Target, the abasic site processing protein from Gammaproteobacteria: MCGRFNVSDSPALQSLLDELGIDIGPVEPRYNIAPTEAVITLYQQDEQAAMREMRWWLTPRWAKAPSQKYSMFNARAETVASSRAFAQPFKTQRAIVPASSFVEWQRSADQKQPYLIAPQNNLLLFAAIWEHWQGDDQEIFSCAVLTCDAVPSFAHVHHRQPLMLPLEAVGVWLDPARAGEDVQHYLQPSLPAPLCVEAVDTSINNARNKVAPVPVGEKEWLAE

Starting design, a 63-residue minibinder: ETFEEKAKRLYKNAVEATEKAIKALLDGKASDEEKEDAVLMAIIATRKLGRALKRGYEEALAQ

The target site comprised helical P11, Q14, S15, L17 and D18, flanked by loop residues D9, S10 and D23 to P26. The binder's first helix met the latter loop, with R9 paired to target D23 and N13 against target P26. Its second helix laid D37, L40, M41 and I44 around target P11, while K48 and R51 reached target D18. All structures and binding effects described here came from computation rather than experiment.

The first trial made binder substitutions D37R and I44Y. D37 had rested on target P11, and I44 on target P11, Q14 and S15. The pair was predicted to be very damaging. No reliable pose emerged; tyrosine may have been too bulky to lie against the target helix.

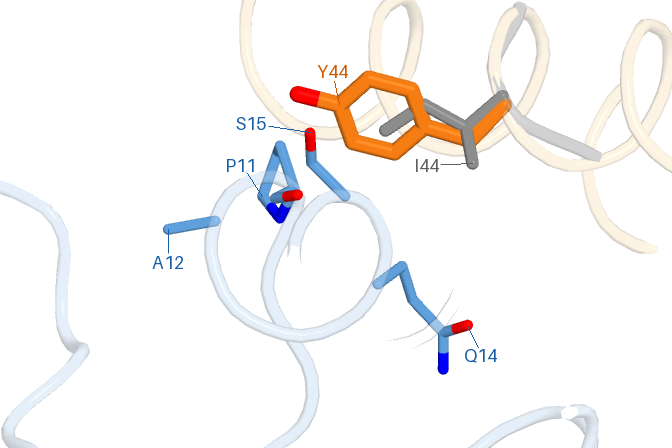
I44Y overlaid on the earlier pose near target P11, Q14 and S15, with the old side chain gray, the new orange and the target blue. The close-ups each come from a single predicted structure, whose polar contacts are dashed; the text follows the consensus of the predictions, so the two can differ.

Trial 2 combined D37E, beside target P11, with K48A, at a lysine that hydrogen-bonded to target Q14 and touched D18. The variant greatly underperformed the start in silico and could not be placed with confidence. Alanine lacks lysine's reach and amino group, a plausible cause, although D37E could also have contributed.

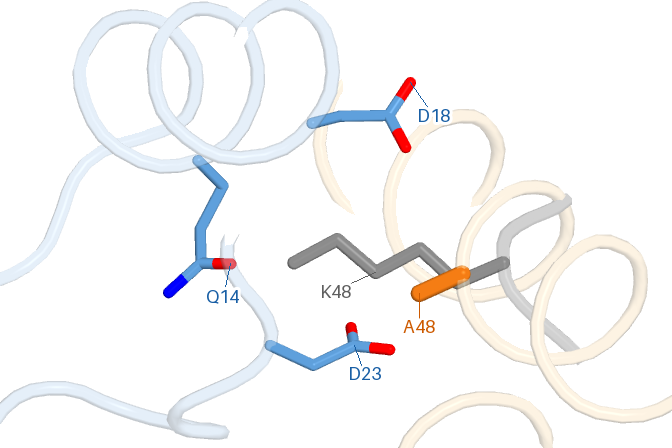
K48A with target Q14, D18 and D23.

Trial 3 paired K6E, where lysine grazed target D23, with I44Y, over target P11, Q14 and S15. Predicted affinity decreased sharply, leaving the binding mode uncertain. Tyrosine crowding was again possible, as was repulsion between the new glutamate and target D23.

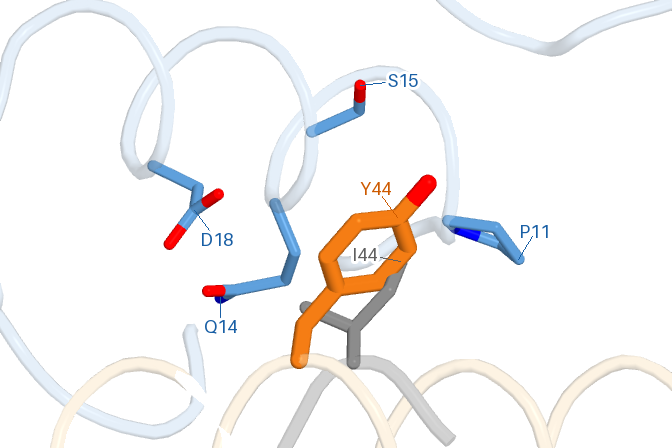
I44Y with target P11, Q14, S15 and D18.

In trial 4, I44R changed the same helix-facing isoleucine, and E59A changed a residue with no steady target contact. Together they were predicted to destabilize the complex severely, and the start remained the best design so far. No dependable pose was found, but long, charged arginine probably fitted poorly where a compact hydrophobic group had packed.

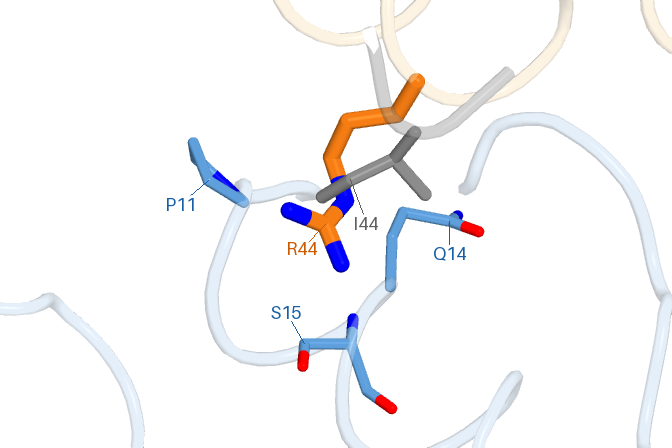
I44R with target P11, Q14 and S15.

Trial 5 introduced L10F and N13F into the first helix, where L10 had only brushed target D23 and N13 had lain against target P26. Predicted affinity increased, and both were carried forward. F10 packed against target D23, and F13 spanned target Q14, G25 and P26. Binder K6 gained a salt bridge to target D23, R9 traded its own for hydrogen bonds to the target backbone at D23 and G25, and binder D37 loosened from target P11. Flat rings may suit the exposed surface of a glycine-proline loop, though neither substitution was tested alone.

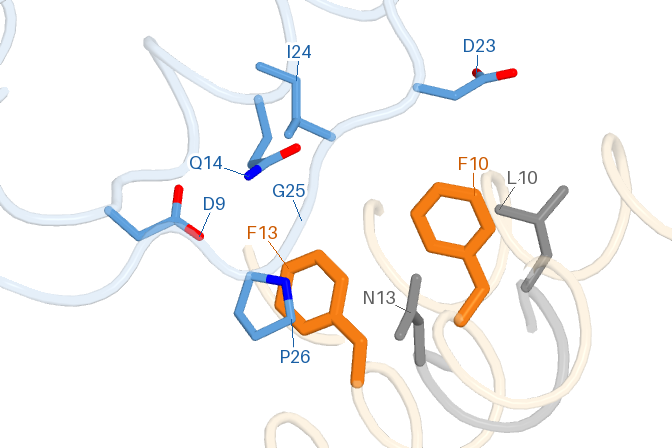
N13F and L10F with target Q14 and D23 to P26.

Trial 6 applied F13E to the ring covering target Q14, G25 and P26, and I44Y to the isoleucine on target P11 and Q14. This was predicted to be highly damaging relative to the best design so far. The variant had no credible pose, perhaps because packing on both helices was disturbed at once.

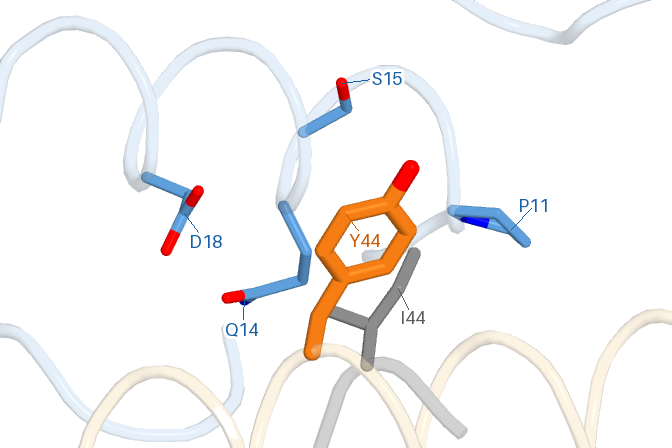
I44Y beside target P11, Q14, S15 and D18.

Trial 7 replaced the same ring through F13M, while R51V replaced the arginine salt-bridged to target D18. Predicted affinity fell steeply, and the binder's position was unresolved. Valine cannot form that ion pair, and flexible methionine may have been a poor stand-in for a rigid ring.

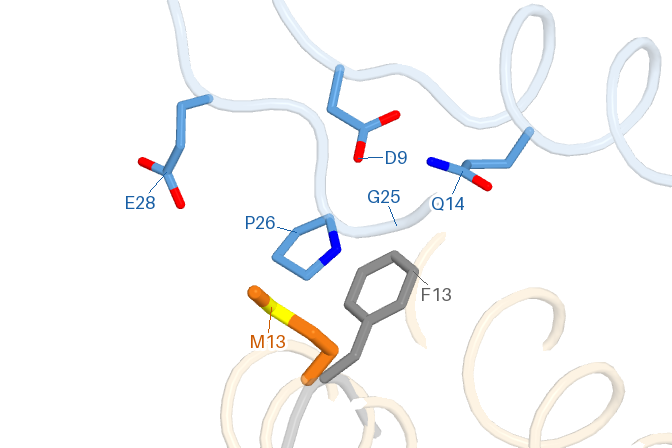
F13M overlaid on the earlier pose near target Q14, G25 and P26.

Trial 8 tested R9M and D37H. R9 had hydrogen-bonded to the target backbone at D23 and G25, and D37 had made glancing contact with target P11 and N122. The pair was predicted to be advantageous and was kept. M9 lay along target I24 and G25, and H37 against target S10 and P11, although binder E33 lost a hydrogen bond to target Q120. The added packing may have outweighed the lost bonds, and removing an aspartate may have suited this acidic site.

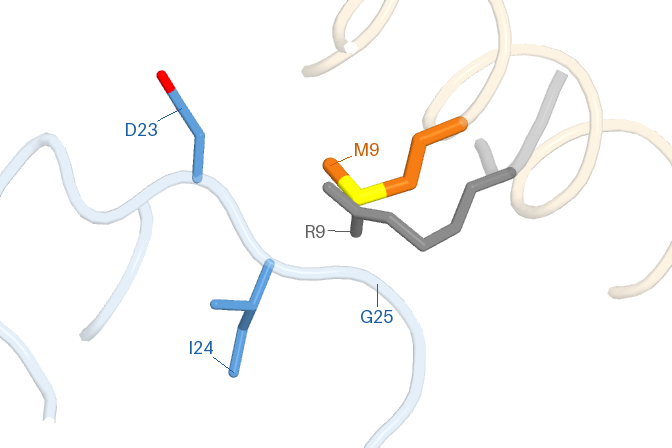
R9M with target D23, I24 and G25.

In trial 9, F13I altered the contact with target Q14, G25 and P26, and I44V that with target P11 and Q14. The variant underperformed the best design so far by a wide margin in silico. I13 retained only target P26, and V44 only target Q14. Binder M9 also left target I24 and G25, and binder H37 left target P11, suggesting that smaller side chains loosened the wider interface despite remaining hydrophobic.

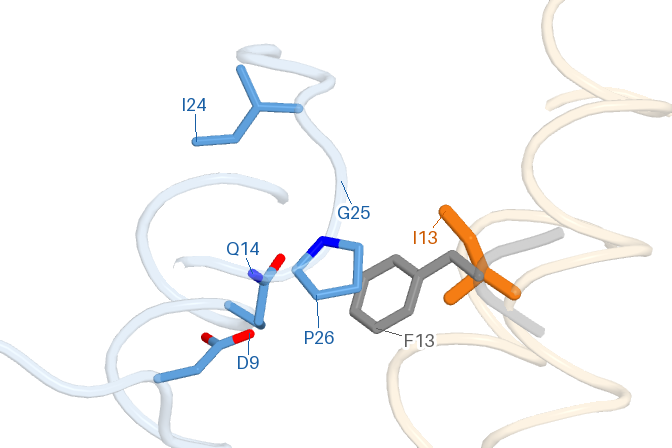
F13I with target Q14, I24, G25 and P26.

Trial 10 placed leucines through F13L, at the ring on the target's G25 and P26, and R51L, at the partner of target D18. These were predicted to destabilize the complex strongly. With no trustworthy pose, the likely explanation was that leucine supplied neither an aromatic face nor a positive charge.

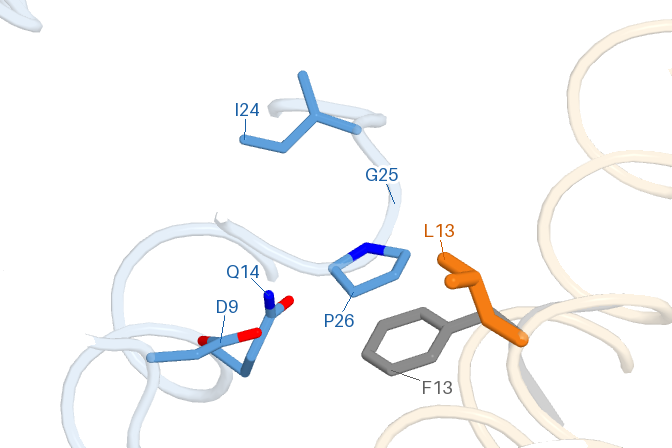
F13L overlaid on the earlier pose near target Q14, G25 and P26.

Trial 11 joined F13E, at that same ring, with K48R. K48 had hydrogen-bonded to the backbone of target Q14 and formed a salt bridge with target D18, packing against both. Predicted affinity decreased greatly, and no new contacts could be assigned. Arginine preserved the charge, so glutamate near an acidic surface seemed the likelier cause, but the effects were not separated.

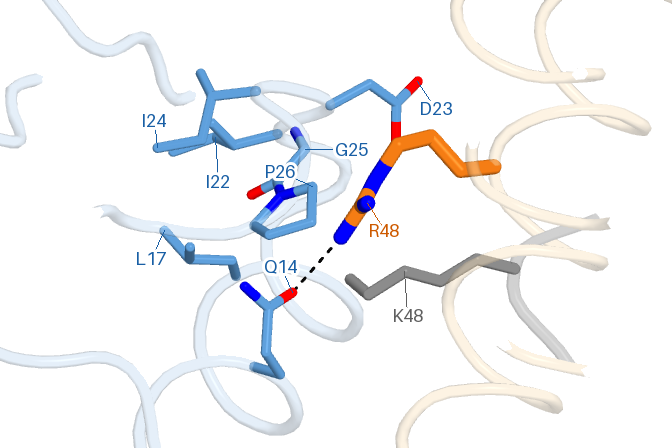
K48R with target Q14, L17 and I22 to P26.

Trial 12 made E1R, at the binder terminus that skimmed target D23, and L40V, at a leucine resting on target P11. The variant underperformed in silico, though less drastically than the previous one. R1 still skimmed target D23 and V40 still met target P11, so the contacts did not explain the decline.

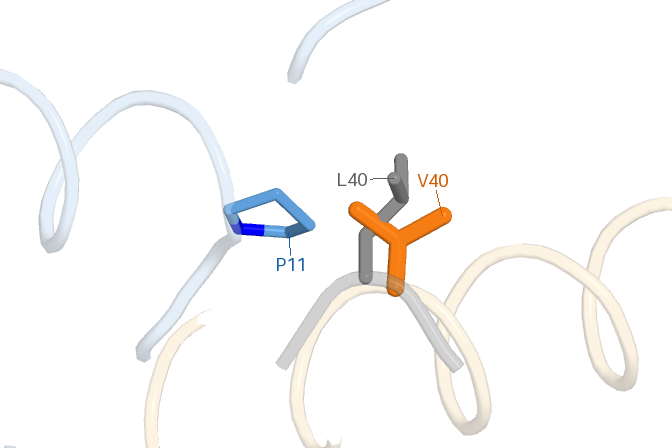
L40V with target P11.

Trial 13 used F10L and F13N to restore the starting residues where the rings touched target D23 and target Q14, G25 and P26, respectively. The reversal was predicted to be very damaging and yielded no convincing pose. This supported a continuing role for the phenylalanine pair, even with M9 and H37 present.

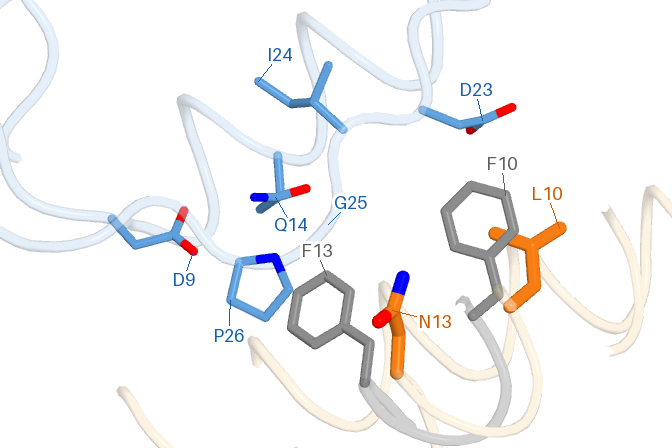
F13N and F10L with target Q14 and D23 to P26.

Trial 14 combined F13Q, over target Q14, G25 and P26, with K48R, at the lysine bridging target Q14 and D18. A large decrease in predicted affinity followed, and the binding geometry was again unclear. Because glutamine is neutral, repulsion alone seemed insufficient to explain trial 11; loss of the ring, the bulkier arginine or both could account for the two results.

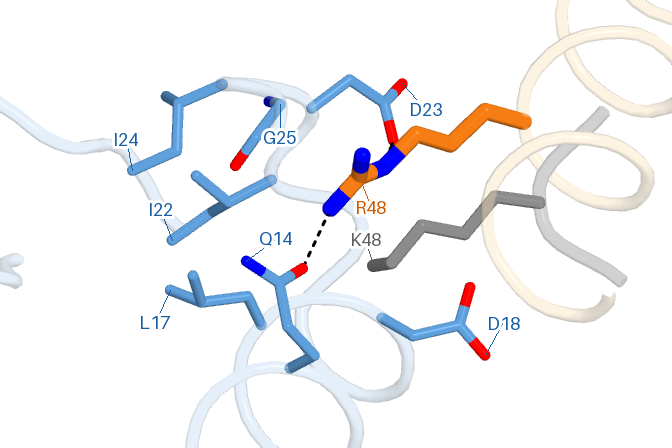
K48R with target Q14, L17, D18 and D23.

Trial 15 made two charge reversals, E1R and R55E. E1 had lightly touched target D23, and R55 had formed a salt bridge with it. The pair was predicted to stabilize the complex and entered the best design so far. R1 remained marginal, E55 had no steady target contact, and binder M9 gained packing against target D23. These contacts did not readily explain an improvement, given the lost salt bridge.

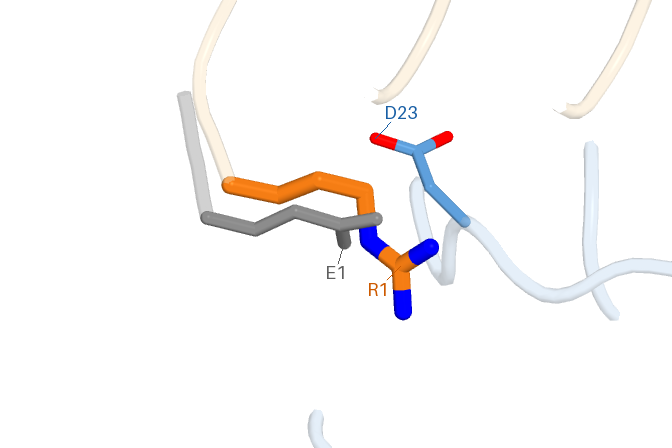
E1R with target D23.

In trial 16, F13N replaced the ring on target Q14, G25 and P26, and H37D the histidine on target P11. The variant heavily underperformed in silico. D37 kept contact with target P11, but N13 scarcely reached target G25 and P26. Binder K6 lost its packing and salt bridge with target D23, and binder M9 lost target I24, consistent with the ring helping to seat the first helix against the loop.

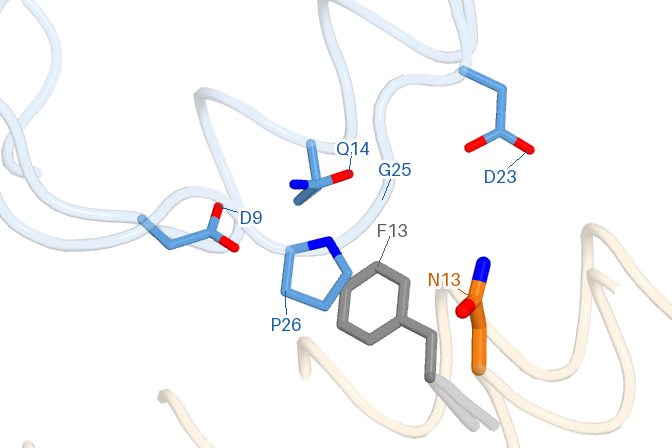
F13N with target Q14, D23, G25 and P26.

Trial 17 tested K6E, at the lysine packed and salt-bridged against target D23, with L40F, beside target P11. The combination was predicted to be severely damaging. F40 still touched target P11, whereas E6 brought a like charge close to target D23. Binder K48 gained a salt bridge to that aspartate but lost a hydrogen bond to target Q14, and binder M9 withdrew from target D23. Repulsion probably contributed, although an effect of the larger F40 could not be excluded.

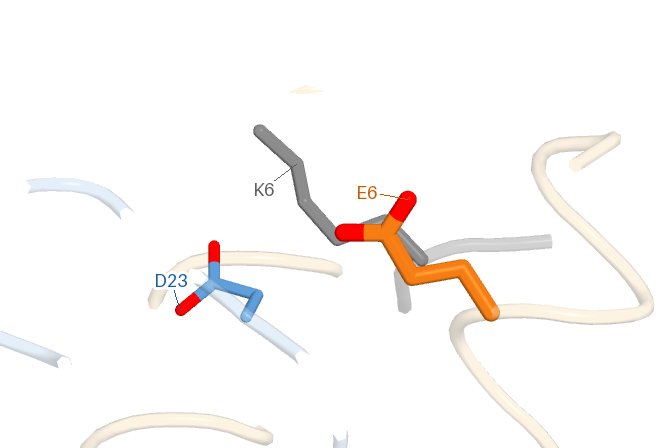
K6E with target D23.

The best design overall came from trial 15 and carried E1R, R9M, L10F, N13F, D37H and R55E. It far outperformed the start in silico, with a confidently predicted interface.

Final design: RTFEEKAKMFYKFAVEATEKAIKALLDGKASDEEKEHAVLMAIIATRKLGRALKEGYEEALAQ

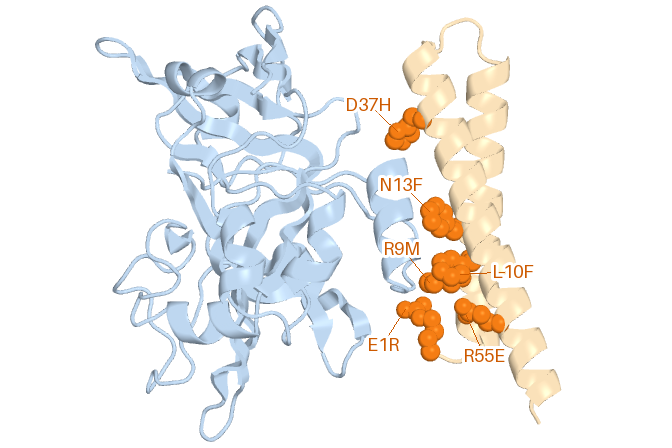
The final complex, with the target pale blue, the binder pale orange and side chains that differ from the start as orange spheres.

Overall, the predictions favored a binder with a closely fitted, largely hydrophobic center and positive charges facing target D18 and D23. On the first helix, this meant aromatic F13 over target Q14, G25 and P26, F10 against target D23, flexible, nonpolar M9 along target D23 to G25, and K6 paired with target D23. On the second, H37, L40 and I44 surrounded target P11, and M41, which was never varied, covered target D9, S10, P11 and Q14. Binder K48 and R51 paired with target D18, the lysine also hydrogen-bonding to target Q14.

The predictions disfavored variants that removed the ring at binder position 13, exchanged I44 for a larger or smaller residue, replaced L40, K48 or R51, or put an acid at position 6. Because substitutions always came in pairs, each single-position preference remained an inference, best supported for phenylalanine at 13 and isoleucine at 44.